The target was the DUF4325 domain-containing protein from Prevotellaceae.

Target sequence: MATIKINDHITLNQGITSEEGEPIYKLIVDSLSKNEDVTLDFKDVTFLTTAFLNVVIGTLYKDYTSEQLQSKLHVQNINDETAARIKKVTTNAKAFYENEAKFNEAVDSSIYGNM

Starting minibinder: SEELSAEDLDEKLAAKSAKELRKILREIRKNGKNEELEKKFKKLVRNMYISGSFKDYEEEFEQLLKMIQ

Every structure and binding effect here, however plausible, was computed rather than measured.

Round 1 was A6F+K42W+S53V, and the change seemed to hurt predicted binding badly. In the starting binder, Ala6 on helix 1 rested against the target's Phe47, while Lys42 on helix 2 lay against the target's Val107 and formed a salt bridge with its Asp108. Ser53 had no stable partner. The variant could not be placed reliably. Tryptophan cannot keep a salt bridge, and either new ring may have been too bulky, but the individual costs were inseparable.

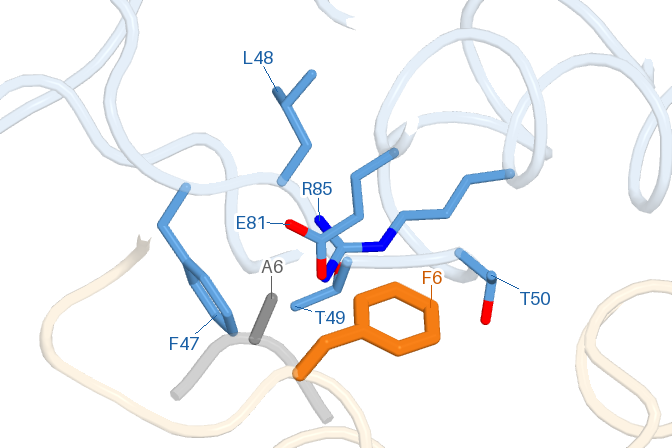
A6F near target Phe47, Thr49 and Arg85, with the old side chain gray, the new one orange and target residues blue. Only one of the repeated predictions is pictured each time, with dashes for its possible hydrogen bonds; the discussion ignores those that don't recur across predictions.

Round 2 introduced I28P+K33A+Y49L and got a steep decline in predicted binding. Binder Ile28 and the loop residue Lys33 had covered the target's Ile111/Tyr112 patch, and Tyr49 on helix 2 had lain against target Asn92, Phe96 and Phe103. No trustworthy complex emerged. Proline within helix 1 was a natural suspect, since it interrupts helical hydrogen bonding.

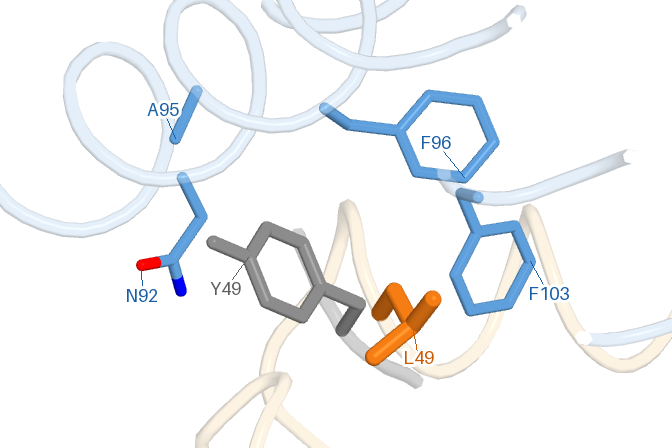
Y49L beside target Asn92, Phe96 and Phe103.

Under E3L+S17Y in round 3, modelled binding was essentially unaffected. Neither position, in the binder's opening loop and helix 1 respectively, engaged the target consistently before or after, so the added hydrophobic surface apparently went unused.

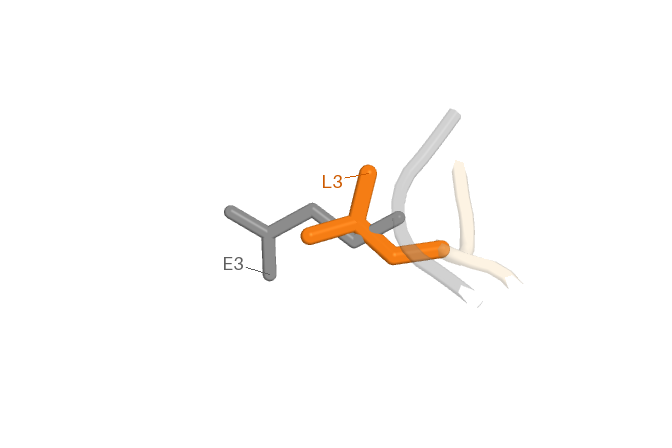
E3L, with no target residue near enough to draw.

What D10G+L13M+E38Q produced in round 4 was much weaker predicted binding. Binder Asp10 had sat against target Thr49 and Thr50, hydrogen bonded to the Thr50 backbone and paired with Arg85. Glycine kept none of this. Met13 only grazed target Ile16 and Ala51, whereas leucine had leaned on Thr49. On helix 2, Gln38 replaced a like-charge encounter with target Asp108 by a hydrogen bond, which looked favorable, so the damage probably came from helix 1.

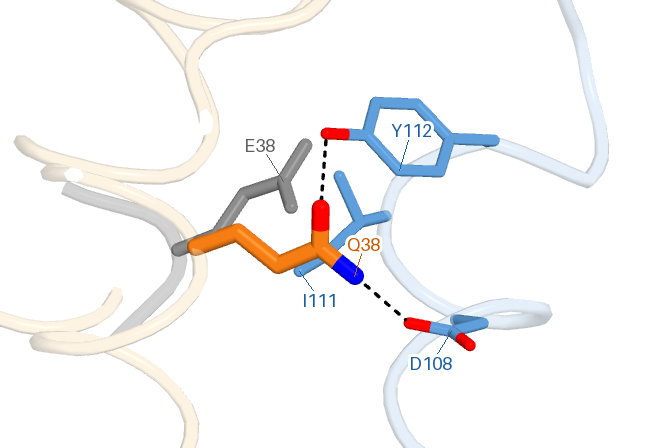
E38Q beside target Asp108, Ile111 and Tyr112.

Round 5 examined A6E+S51H+M67D, and the result was a large predicted loss relative to the best design so far, still the starting one. Charges replaced the binder's nonpolar contacts from Ala6 to target Phe47 and from Met67, on helix 3, to target Ala106 and Ser109. Histidine also replaced the small Ser51 that nestled against target Thr50. Any of these could have been a poor fit, and there was no dependable structure to tell them apart.

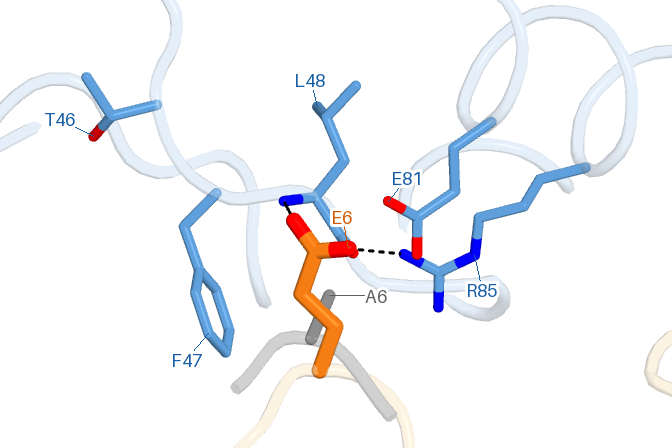
A6E near target Phe47, Glu81 and Arg85.

In round 6, A6L+L9F+N47T seemed to hurt considerably in the prediction. Binder Leu6 reached beyond target Phe47 to Thr49, Glu81 and Arg85, and Phe9 kept leucine's contacts with target Ile16 and Thr49. However, binder Asp10 lost its hydrogen bond to the target's Thr50 backbone, and Thr47 on helix 2 lost the one asparagine had made to target Asn54. The extra bulk may have displaced helix 1, trading polar anchors for less useful packing.

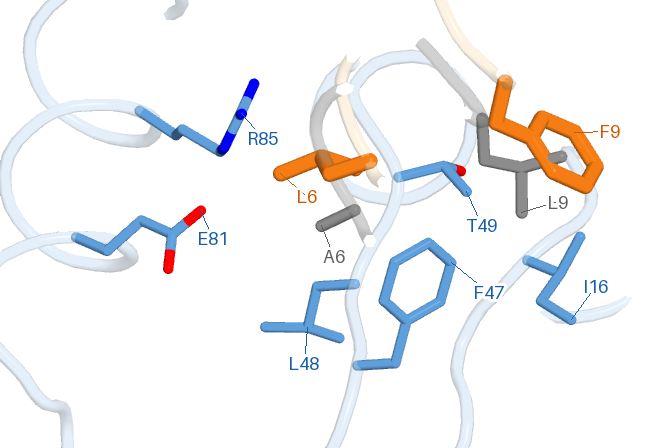
A6L+L9F among target Ile16, Phe47, Thr49 and Arg85.

Round 7 brought in L9A+D10E and got an improvement in predicted binding. Binder Ala9 touched target Phe47 instead of Ile16 and Thr49. Glu10 retained the packing against target Thr49 and Thr50 and the Arg85 salt bridge, and now hydrogen bonded to the Thr50 side chain. A smaller neighbor and a longer acid plausibly let helix 1 settle more comfortably, though neither was tested alone. This became the best design so far.

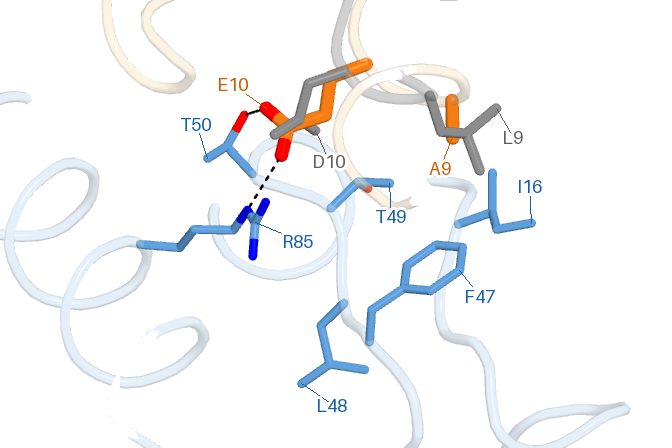
L9A+D10E beside target Phe47, Thr49, Thr50 and Arg85.

Under K33T+Y49H in round 8, predicted binding was far worse. Binder Lys33 had by now only skimmed target Tyr112, whereas Tyr49 had substantial contact with target Asn92, Phe96 and Phe103. The complex was too uncertain to read, but a smaller, more polar histidine seemed a poor match for those phenylalanines.

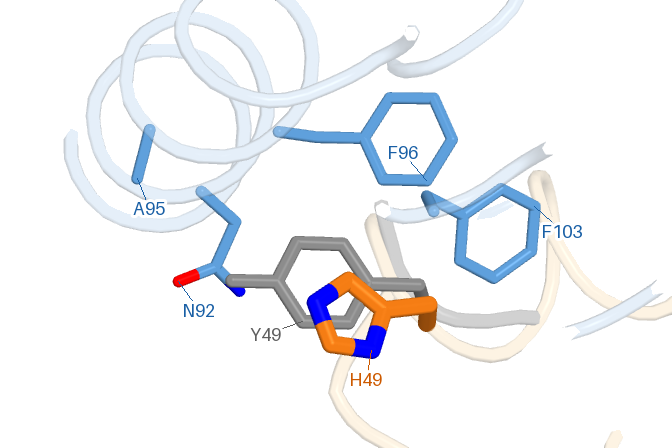
Y49H facing target Asn92, Phe96 and Phe103.

What S5P+L13F produced in round 9 was practically unaltered predicted binding. Proline gave up binder Ser5's faint touch on target Phe47, and Phe13 moved to target Ala51 from leucine's Ile16 and Thr49. The ring appeared to exchange one modest contact area for another.

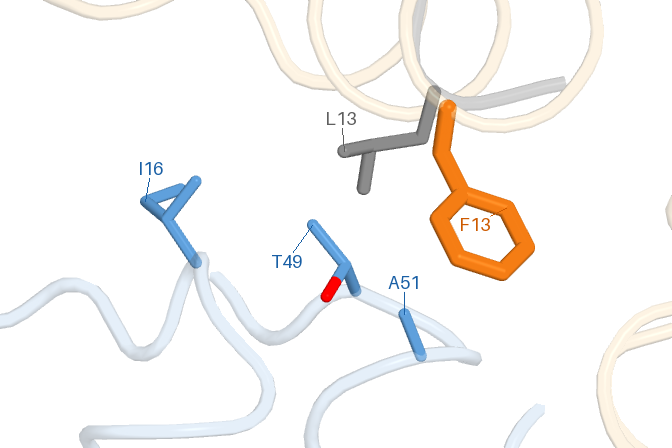
L13F near target Ile16, Thr49 and Ala51.

Round 10 tested Y49I+L64R+M67E, and the computed result was parity with the best design so far. Binder Ile49 lost tyrosine's packing and backbone hydrogen bond with target Asn92 but stayed against Phe96 and Phe103, suggesting that hydrophobic cover mattered more than an aromatic ring. The charged Arg64 and Glu67 abandoned helix 3's contacts with target Ala106, Val107, Ser109 and Ser110. Those looked dispensable, although new contacts, including binder Lys42 with target Phe103, may have compensated.

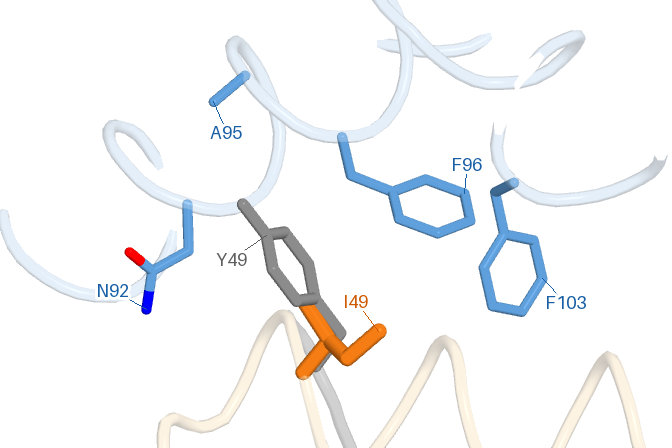
Y49I against target Phe96 and Phe103.

The E10T+R29V+Q63N change in round 11 seemed to do serious harm to modelled binding. Binder Glu10 had held target Thr50 and Arg85, Arg29 had hydrogen bonded to the target's Ser110 backbone, and Gln63 to its Asn114. No credible arrangement was found for the variant. Threonine is short and uncharged, so losing the salt bridge was a likely contributor, as in round 4.

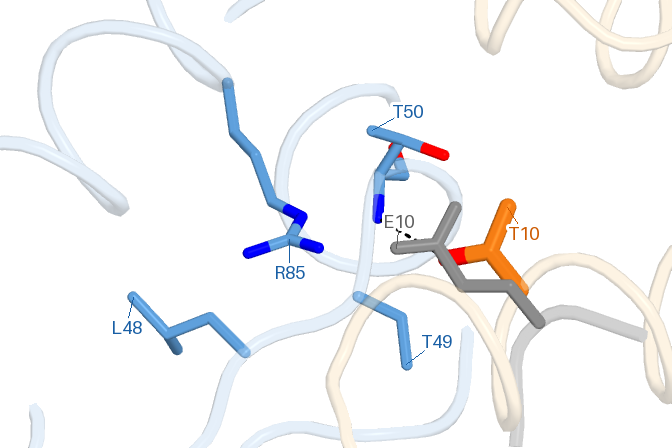
E10T near target Thr49, Thr50 and Arg85.

Round 12 introduced E7W+Y49F+G52Q and got a sharp decline in predicted binding. Binder Glu7 had been near the target's like-charged Glu81 but also salt-bridged to its Arg85, which tryptophan merely brushed. Phe49 preserved tyrosine's packing without the backbone hydrogen bond to target Asn92, a bond also lost at no net cost in round 10. Gln52 leaned on target Lys88, which the loop glycine had only grazed. Losing the charge pair or the glycine's flexibility may have mattered more.

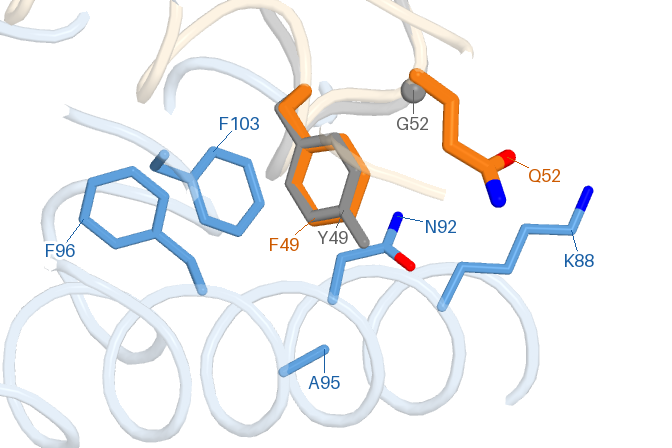
Y49F+G52Q beside target Lys88, Asn92, Phe96 and Phe103.

Under E3L+E38V+N47D in round 13, predicted binding was better. Binder Leu3 now found target Leu12, a contact it had not made in round 3. Val38 gave up glutamate's hydrogen bond to target Tyr112, but removed an acid from beside Asp108 and set a nonpolar group against Ile111. Asp47 kept the hydrogen bond to target Asn54. Less repulsion and more hydrophobic contact were plausible shared causes, and all three swaps were carried forward.

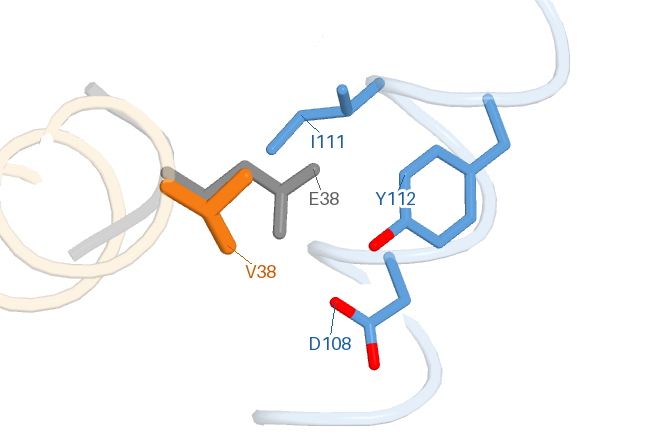
E38V beside target Asp108, Ile111 and Tyr112.

What I28M+K42V+Q63L produced in round 14 was weaker predicted binding. Binder Met28 scarcely reached target Ile111, where isoleucine had fitted snugly. Val42 touched target Phe103 and Val107 but could not pair with Asp108. Leu63 lost a marginal contact with target Asn114, and other helix 3 contacts fell away. As in round 1, a setback accompanied removal of Lys42, hinting that its charge was useful.

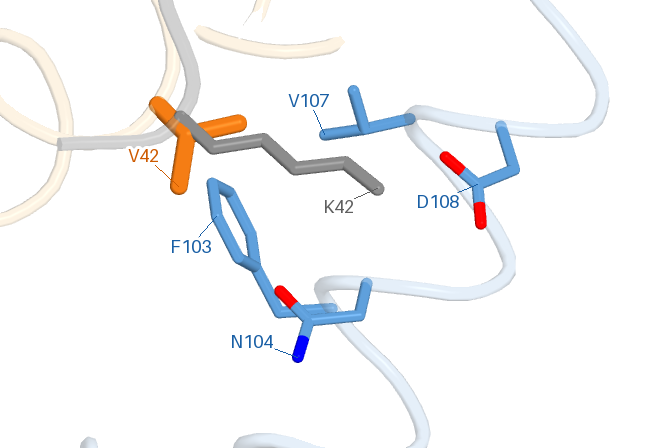
K42V among target Phe103, Val107 and Asp108.

Round 15 looked at K33P+V45L+I68V and found a predicted tie with the best design so far. Binder Pro33 spread from lysine's partner, target Tyr112, onto Ile111 and Met115. Meanwhile Leu45 on helix 2 kept target Phe103 but lost Val107, and Val68 on helix 3 left Phe103 for a glancing contact with Ser110. Gains and losses may have cancelled.

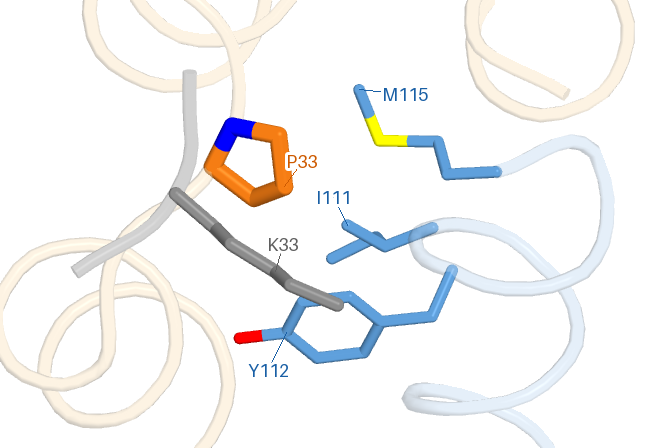
K33P near target Ile111, Tyr112 and Met115.

In round 16, I24V+K33P+F41Y seemed to help predicted binding. Binder Pro33 again covered target Ile111 as well as Tyr112, a patch suited to its compact nonpolar ring. Tyr41 on helix 2 retained phenylalanine's contacts with target Val107 and Ile111, and position 24 stayed out of the interface. Binder Val38 also gained target Tyr112, and Leu3 gained Gln14. Similar proline contacts had accompanied a tie in round 15, so they did not fully explain the gain. All three swaps were kept.

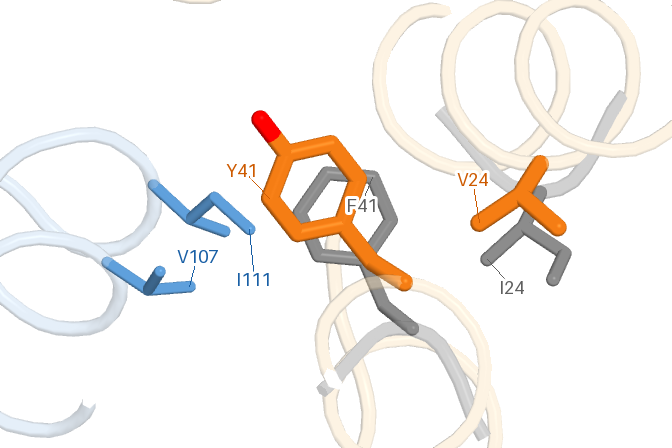
I24V+F41Y with target Val107 and Ile111.

Round 17 introduced V45L+L65E+I68V and got a decline in predicted binding. Binder Leu45 touched target Phe103 just as valine had, and Glu65 lost leucine's slight contact with target Ile111. Val68, at a previously unengaged position, reached target Ala95 and Asn99. Far away, binder Leu3 lost target Gln14 and Glu10 lost its packing against Thr50, suggesting that the binder had shifted at the expense of its N-terminal grip.

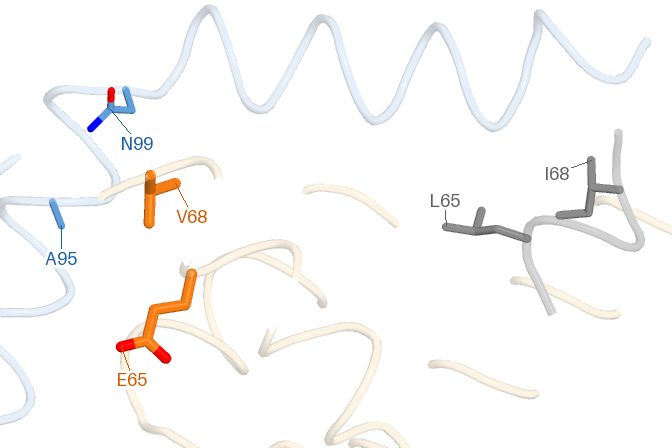
L65E+I68V with target Ala95 and Asn99, the old binder overlaid on the new pose.

The overall best was the round 16 design, carrying E3L+L9A+D10E+I24V+K33P+E38V+F41Y+N47D. It had a confidently modelled interface and was predicted to bind far better than the start.

Final sequence: SELLSAEDAEEKLAAKSAKELRKVLREIRKNGPNEELVKKYKKLVRDMYISGSFKDYEEEFEQLLKMIQ

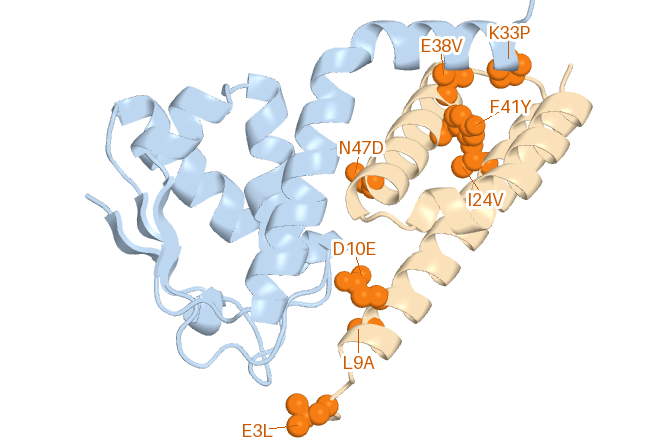
The final complex, with the target pale blue, the binder pale orange and side chains differing from the start as orange spheres.

With the caveat that swaps were always tested in groups, the predictions favored an acid at binder position 10 to engage target Thr50 and Arg85, small residues at 6 and 9 beside target Phe47, and Leu3 against target Leu12. On helix 2, they favored asparagine or aspartate at 47 for target Asn54, tyrosine or isoleucine at 49 for target Phe96, and Lys42 opposite target Asp108. Binder Ile50, never varied, sat among target Val89, Ala93, Phe96 and Tyr97. The target's Val107/Ile111/Tyr112 surface suited largely nonpolar cover from binder Ile28, Pro33, Val38 and Tyr41, while helix 3 contacts seemed less important. The predictions argued against removing the charges at 10 and 42, crowding position 6, putting histidine at 49 or placing proline in the body of helix 1.